The target is the site-specific DNA-methyltransferase (adenine-specific) of Mycoplasmoides pneumoniae, possibly a single domain: MKAEKFPGLIAIYGSHSVIKHVDIKDIPQIKNNEEIAKYKIIVPHVYSRGNGTFGNYKPKVKIIKPNEICTETYLVVYPTESKVEIENVASYMRTKFFRFLVEIFKDSINTNSQNFKFIPLQDFSRPWNDRELYEKYGLTLEEQQYIEANISAYED

The starting binder is an antibody Fv: VH: EVKLEESGAELVRPGASVTLSCAASGYNFSLSLQHWVKQPPVGGLEWIGTLLALVRLTAYNQNFKGRATLTADKSSSTAYMELRSLTSEDSAVYYCTRRRFLKGQKSGNYRRDYWGQGTSVTVSS VL: DIQMTQSPSSLSASLGGKVTITCQSSQDVFFRIGWYQHKPGKGPRLLIHYASILTPDIPSRFSGSGSGRDYSFSISNLEPEDTATYYCLQRNADENTFGAGTKLELK

A model of the two together, with the target as the first chain:
Amino acid sequence: MKAEKFPGLIAIYGSHSVIKHVDIKDIPQIKNNEEIAKYKIIVPHVYSRGNGTFGNYKPKVKIIKPNEICTETYLVVYPTESKVEIENVASYMRTKFFRFLVEIFKDSINTNSQNFKFIPLQDFSRPWNDRELYEKYGLTLEEQQYIEANISAYED
Amino acid sequence: EVKLEESGAELVRPGASVTLSCAASGYNFSLSLQHWVKQPPVGGLEWIGTLLALVRLTAYNQNFKGRATLTADKSSSTAYMELRSLTSEDSAVYYCTRRRFLKGQKSGNYRRDYWGQGTSVTVSS
Amino acid sequence: DIQMTQSPSSLSASLGGKVTITCQSSQDVFFRIGWYQHKPGKGPRLLIHYASILTPDIPSRFSGSGSGRDYSFSISNLEPEDTATYYCLQRNADENTFGAGTKLELK
């Protein structure tokens, strides 16, 4: 599916879901347009929904389109030219398996790029669910039950 | 209760390799990070590397990269560290340690560390 | 790599007194600092985690504070068993760094 384009305007996603449209020429600090021209996922740097309790990391996984950008209050994840690929990345990020790994690597309510650095990539030509990931990594039933019991369901 | 049982003392020659083991009991082995730490006879503690068996994640201190290999056997709940190309500077006590978040607590808010008893490695000609 | 600068390298103090040990990181570590006590012939013992949270069964005379790059650890009402080497440790996913240690002797 072709990404929506606008005539010289770029949507900026800010705090509290405020969307602002600006001309790209009015953002002089941009020195590399490659990520701007791609699909990407944004997640907040700080996620306090769920009060930081273990297992409640479930940020809204938001795909933003080519020529959409975000403020520095977000982390940008997996820029790609492929809509199918980014949708499959999003399916992975919503799994309990992925969110469990994030919980292991973070020590606070803050999320940074280092928390994602060591989470395994998958074949993103296809979507992912928890059952497939549990099988791929050979989780015992006890391990699967632990993750299922301790990681909240994703609410889209 | 969580217990970490490390392998026994090793006496090895320079240039050889050694493999140390750390058997875990009392919790889900593959679901938490496991670390190896060096205590030389003189000087302070030094982190060697980290393992997460669930996804075979390994990470190494730069000083040990290429010489240390961390592995795990989930069926026996045992982590291993191979240290290669030993010199006298590798003579030390080696610890395994694990960290666990308590169920129902805020992440980063309440946890326990568990340490093995240490394995003495002596490198002499 | 994240570097940890721990000060002082050693100190002497009187029973019943108070000491403070500091660690400075080369970059912001967002409270991911633990403080360990290490005595000869034993494994290290975690006293403080997440910069200021006391580990269970650790006396409240041990305390930690700090933010950003600058963290402090204090022991009040010093007791003879507090003779040990103390370490800060930062953890950031796969980046784990101990401070050089502080040897505490009681006089």
């Amino acid at each position: 599916m072709k990404a929506e384009k606008f005539p010289g305007l770029i949507a900026i996603y800010g705090s509290h879901s405020v969307i602002k449209h600006v001309d790209i020429k009015d953002i002089p600090q941009i020195k590399n347009n490659e990520e701007i021209a791609k699909y990407k996922i944004i997640v907040p740097h700080v996620y306090s929904r769920g009060n930081g309790t273990f297992g409640n990391y479930k940020p809204k996984v938001k795909i933003i389109k080519p020529n959409e950008i975000c403020t520095e209050t977000y982390l940008v994840v997996y820029p790609t030219e492929s809509k199918v690929e980014i949708e499959n990345v999003a399916s992975y990020m919503r799994t309990k398996f992925f969110r469990f790994l994030v919980e292991i690597f973070k020590d606070s309510i803050n999320t940074n790029s280092q928390n994602f650095k060591f989470i395994p990539l998958q074949d993103f030509s296809r979507p992912w669910n928890d059952r497939e990931l549990y099988e791929k990594y050979g989780l015992t039933l006890e391990e699967q039950q632990y993750i299922e019991a301790n990681i909240s369901a994703y609410e889209d | 209760e969580v217990k970490l049982e490390e392998s026994g003392a090793e006496l090895v020659r320079p240039g050889a390799s050694v493999t140390l083991s750390c058997a875990a009991s009392g919790y889900n082995f593959s679901l938490s990070l496991q670390h190896w730490v060096k205590q030389p006879p003189v000087g302070g503690l030094e982190w060697i590397g980290t393992l997460l068996a669930l996804v075979r994640l390994t990470a190494y201190n730069q000083n040990f990269k290429g010489r240390a290999t961390l592995t795990a056997d989930k069926s026996s709940s045992t982590a291993y560290m191979e240290l290669r190309s030993l010199t006298s500077e590798d003579s030390a006590v080696y610890y395994c340690t694990r960290r666990r978040f308590l169920k129902g607590q805020k992440s980063g808010n309440y946890r326990r560390d568990y340490w093995g008893q240490g394995t003495s490695v002596t490198v002499s000609s | 790599d994240i570097q940890m600068t721990q000060s002082p390298s050693s100190l002497s103090a009187s029973l019943g007194g108070k000491v403070t040990i500091t660690c400075q990181s080369s970059q912001d570590v967002f409270f991911r600092i633990g403080w360990y006590q290490h005595k000869p012939g034993k494994g290290p013992r975690l006293l403080i985690h997440y910069a200021s949270i006391l580990t269970p069964d650790i006396p409240s005379r041990f305390s930690g504070s700090g933010s950003g790059r600058d963290y402090s650890f204090s022991i009040s009402n010093l007791e003879p068993e507090d003779t040990a080497t103390y370490y800060c440790l930062q953890r950031n996913a796969d980046e784990n760094t101990f401070g050089a240690g502080t040897k505490l002797e009681l006089k």

The site is a largely helical, hydrophobic surface around F100, L101, I104, F105 and Y146, bordered by loops carrying F54, D107 and F118. CDR-H1 and CDR-H2 cover it with aliphatic side chains, while CDR-H3 and VL reach the loops. Binder residues are marked VH or VL, target residues are unmarked, and numbering runs sequentially along each chain. All structures and binding effects here are computed, not measured.

## Round 1: VH L52F, VH R111K

VH L52 rests against I104 and F105, and VH R111 grazes D107. With both substitutions, the modelled binder appears to bind about as tightly, so the starting design remains the incumbent. The phenylalanine adds L101 and the lysine forms a salt bridge with D107, but VH L31 loses I147, perhaps offsetting those gains.

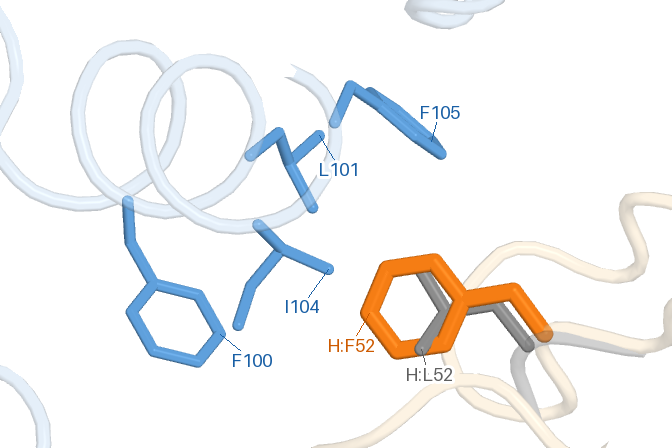
VH L52F, with the old side chain gray, the new one orange, and target F100, L101, I104 and F105 blue. Dashes in these pictures mark polar contacts in a single prediction; the discussion ignores those that don't recur across predictions.

## Round 2: VH F101L, VL N92H

VH F101 lies against F54, and VL N92 against Q114. The variant's predicted grip is essentially no tighter or looser than before. Leucine keeps F54, while histidine trades Q114 for a hydrogen bond to N110. Covering F54 apparently needs no aromatic ring.

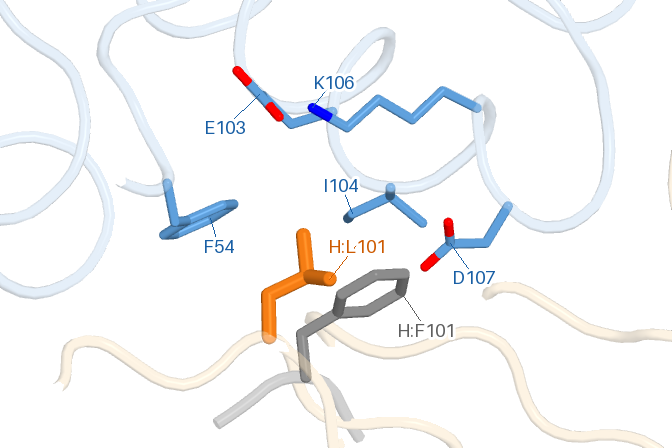
VH F101L beside F54, I104 and D107.

## Round 3: VL A93Y, VL D94Y

Both original CDR-L3 residues touch F118. With two tyrosines, computed binding stays put. VL Y93 reaches F105, K106 and D107 and hydrogen-bonds to N115, while VL Y94 retains F118. The cost of burying polar groups may cancel the extra packing.

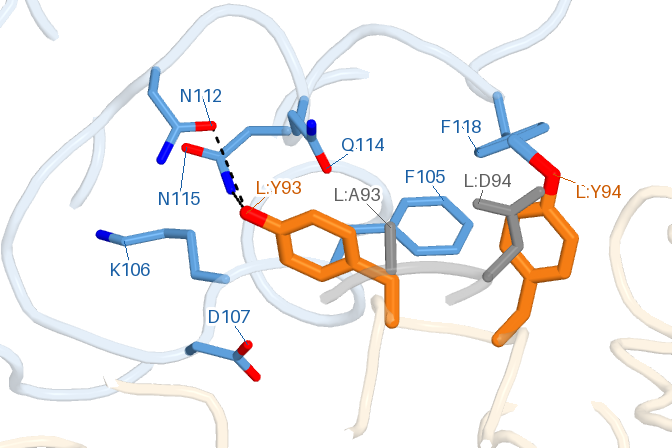
VL A93Y and VL D94Y near F105, D107, N115 and F118.

## Round 4: VH L33F, VH L57T

VH L33 contacts I104, while VH L57 spans F105 and F118. Computationally, this variant binds comparably to the incumbent. The ring covers I104, F105 and F118; the threonine gives up F105 but hydrogen-bonds to the F118 backbone. One substitution may compensate for the other.

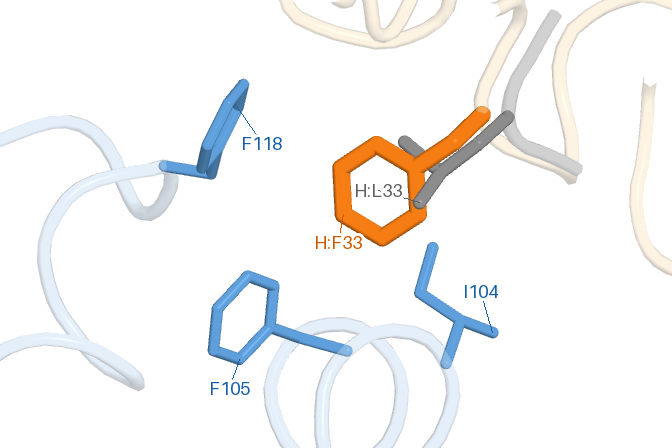
VH L33F with I104, F105 and F118.

## Round 5: VH V55R, VH S107E

VH V55 nestles among L101, P120 and Y137, and VH S107 in CDR-H3 brushes G52, T53 and S108. According to the structural model, the pair decreases binding, and it is dropped. The pose shifts, arginine keeps only P120, and glutamate meets N51. A charge in the valine's hydrophobic niche is the likelier cause, though neither substitution is tested alone.

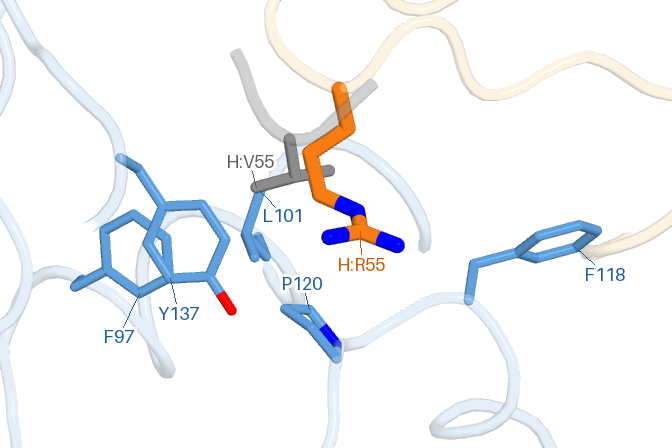
VH V55R with L101, P120 and Y137.

## Round 6: VH L31N, VH S107K

VH L31 contacts F100, E143, Y146 and I147, whereas VH S107 is peripheral. The predicted verdict on binding is neutral. Asparagine holds F100 and Y146, and lysine only skims N51. Keeping the two aromatic partners may be enough.

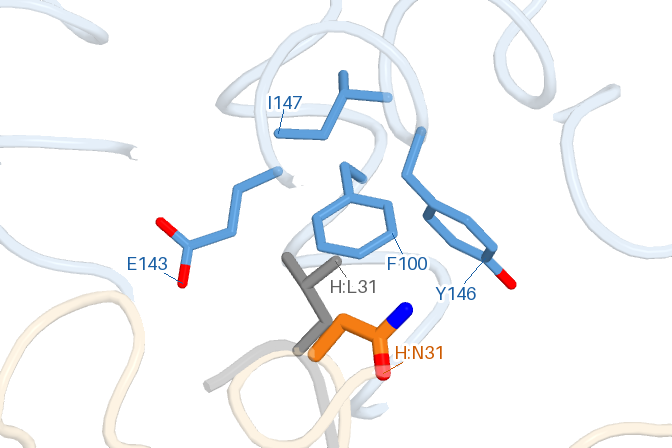
VH L31N beside F100, E143, Y146 and I147.

## Round 7: VH L33P, VL R91Y

VH L33 sits on I104, and VL R91 scarcely reaches D107. With these substitutions, the binder is predicted to hold about as tightly. In a shifted pose, proline touches I104 and F105 and tyrosine leans on D107. VH position 33 seems to accept quite different nonpolar shapes.

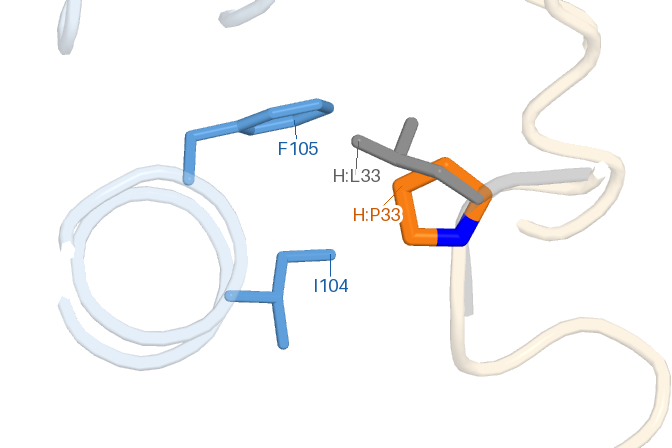
VH L33P near I104 and F105, with the old binder overlaid on the new pose.

## Round 8: VH S107T, VH R111K

VH S107 makes only glancing contacts, as VH R111 does with D107. The modelled grip is much the same as before. Threonine has no lasting partner, while lysine engages D107 through a salt bridge and a backbone hydrogen bond. Again this pairing brings no evident benefit, possibly because water competes for both charges.

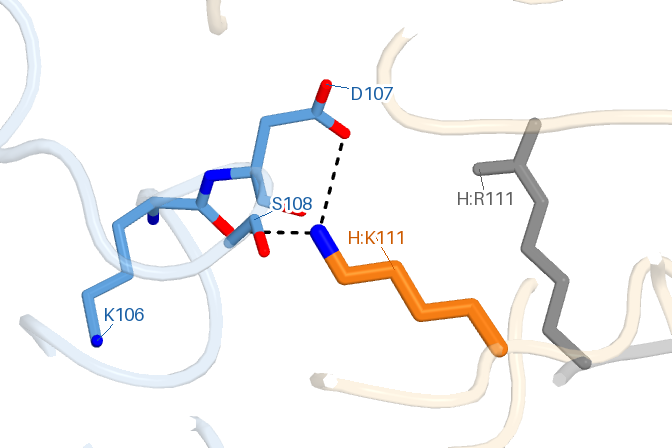
VH R111K with K106, D107 and S108.

## Round 9: VH F101Q, VH K106S

VH F101 covers F54, and VH K106 has no stable contact. Predicted binding holds level. Glutamine still lies against F54, and serine just brushes N51, suggesting that even a polar side chain can serve at VH position 101.

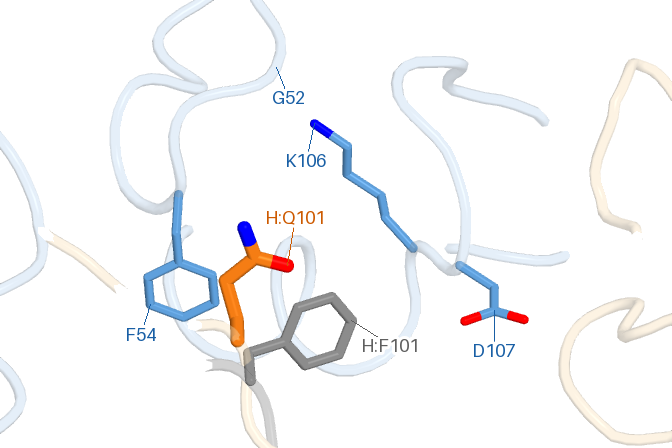
VH F101Q near G52, F54 and D107.

## Round 10: VH S32H, VH V55I

VH S32 in CDR-H1 has no steady partner, while VH V55 touches L101, P120 and Y137. Computationally, the variant compares favorably with the incumbent and replaces it. Isoleucine keeps all three contacts and adds F97; histidine grazes Y146. An extra carbon plausibly fills the niche better, but the histidine may contribute too.

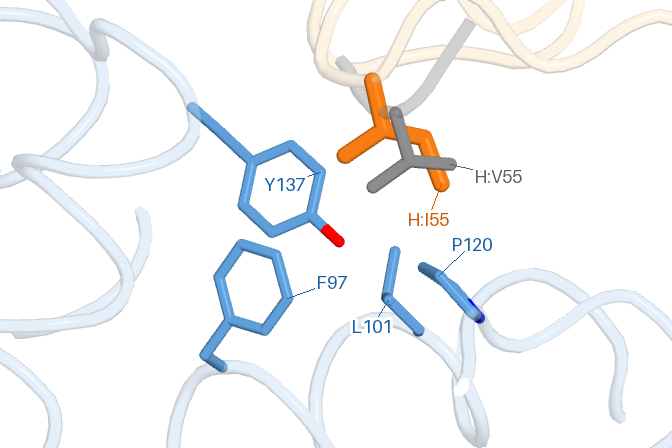
VH V55I among F97, L101, P120 and Y137.

## Round 11: VH K103I, VL Y50N

In the new incumbent, VH K103 touches N150 and VL Y50 touches S108. According to the model, the substitutions leave binding about unchanged. Isoleucine adds F54 and Y146, while asparagine hardly reaches D107 and S108. Packing gained by CDR-H3 may balance packing lost by CDR-L2.

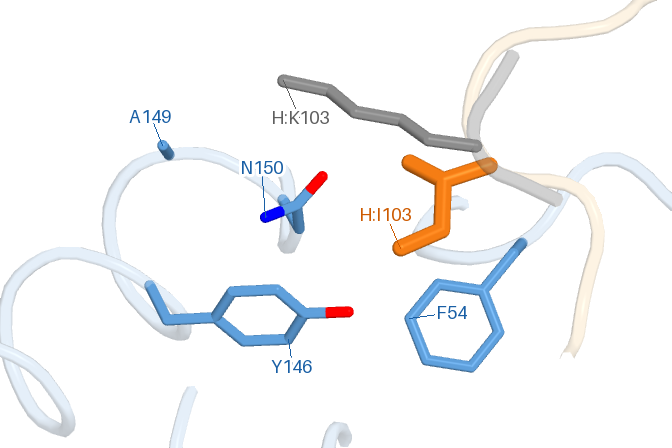
VH K103I with F54, Y146 and N150.

## Round 12: VH L31R, VL F31V

VH L31 lies across F100, E143, Y146 and I147; VL F31 makes no persistent contact. The computed verdict is neutral. Valine also stays clear, and arginine, like asparagine earlier, retains F100 and Y146, probably using its aliphatic stem.

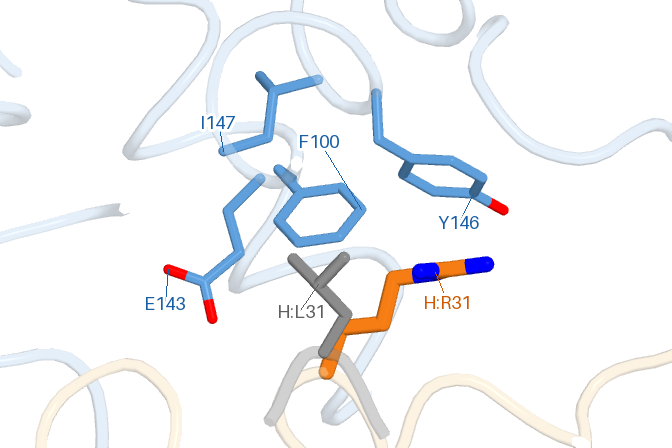
VH L31R near F100, E143, Y146 and I147.

## Round 13: VH K106A, VH D113A

VH K106 now rests on N51, while VH D113 has no regular target partner. Predicted binding stays where it is. Neither alanine holds a contact, so both original CDR-H3 side chains look dispensable.

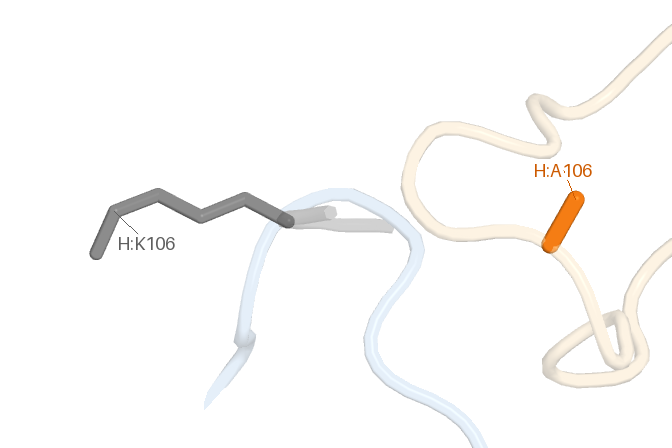
VH K106A, with the old binder overlaid on the new pose and no target residue close enough to draw.

## Round 14: VH L57F, VH R111Q

VH L57 bridges F105 and F118. VH R111 now forms a salt bridge with D107 and a hydrogen bond to the K106 backbone. With both replaced, the modelled binder appears to bind more tightly and becomes the incumbent. Phenylalanine keeps the same partners, glutamine disengages, and VH H32 settles against Y146. A ring may fit the two target rings better, although removing the arginine could also help.

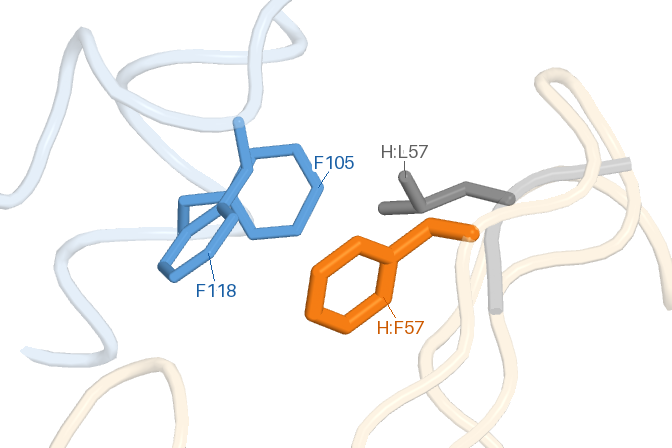
VH L57F beside F105 and F118.

## Round 15: VH L52I, VH F57V

VH L52 contacts I104 and F105, and VH F57 contacts F105 and F118. The variant's predicted grip is far looser than before, so the incumbent stands. Isoleucine loses I104, valine loses F105, and neighboring VH L54 and VH I55 lose F97 and F105 respectively. The two β-branched residues probably cover this helix poorly, though their shares cannot be separated.

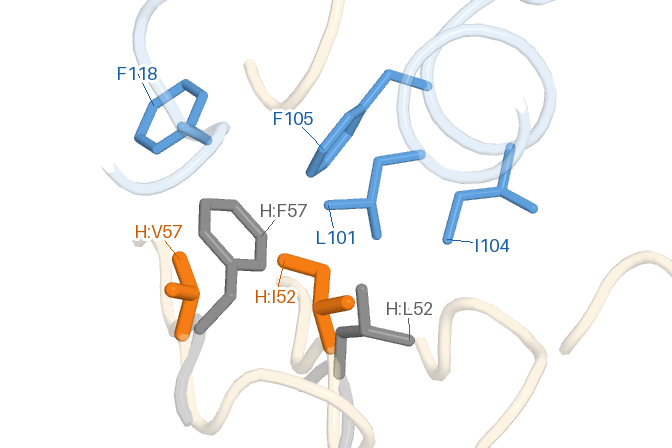
VH L52I and VH F57V with L101, I104, F105 and F118.

## The resulting design

The best design carries VH S32H, V55I, L57F and R111Q, and is predicted to bind far better than the start, with a confidently modelled interface: VH: EVKLEESGAELVRPGASVTLSCAASGYNFSLHLQHWVKQPPVGGLEWIGTLLALIRFTAYNQNFKGRATLTADKSSSTAYMELRSLTSEDSAVYYCTRRRFLKGQKSGNYQRDYWGQGTSVTVSS VL: DIQMTQSPSSLSASLGGKVTITCQSSQDVFFRIGWYQHKPGKGPRLLIHYASILTPDIPSRFSGSGSGRDYSFSISNLEPEDTATYYCLQRNADENTFGAGTKLELK

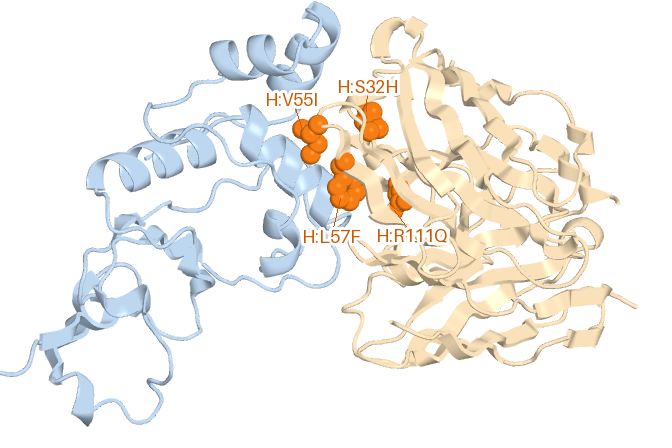
The final complex, with the target pale blue, the binder pale orange and the substituted side chains as orange spheres.

The predictions favor a continuous hydrophobic CDR-H2 face: VH L52 on I104 and F105, VH L54 on F97 and L139, VH I55 among L101, P120 and Y137, and VH F57 across F105 and F118. Both gains include a larger hydrophobic residue here, though each comes with a second substitution. Around this core, VH L31 and VH H32 meet Y146, and VH R99, never varied, pairs with D107.

VH positions 31, 33 and 101 tolerate varied side chains that preserve their main packing partners, and extra polar contacts around D107 bring no clear predicted gain. The changes to avoid are those accompanying the predicted losses: arginine at VH 55, and isoleucine at VH 52 combined with valine at VH 57.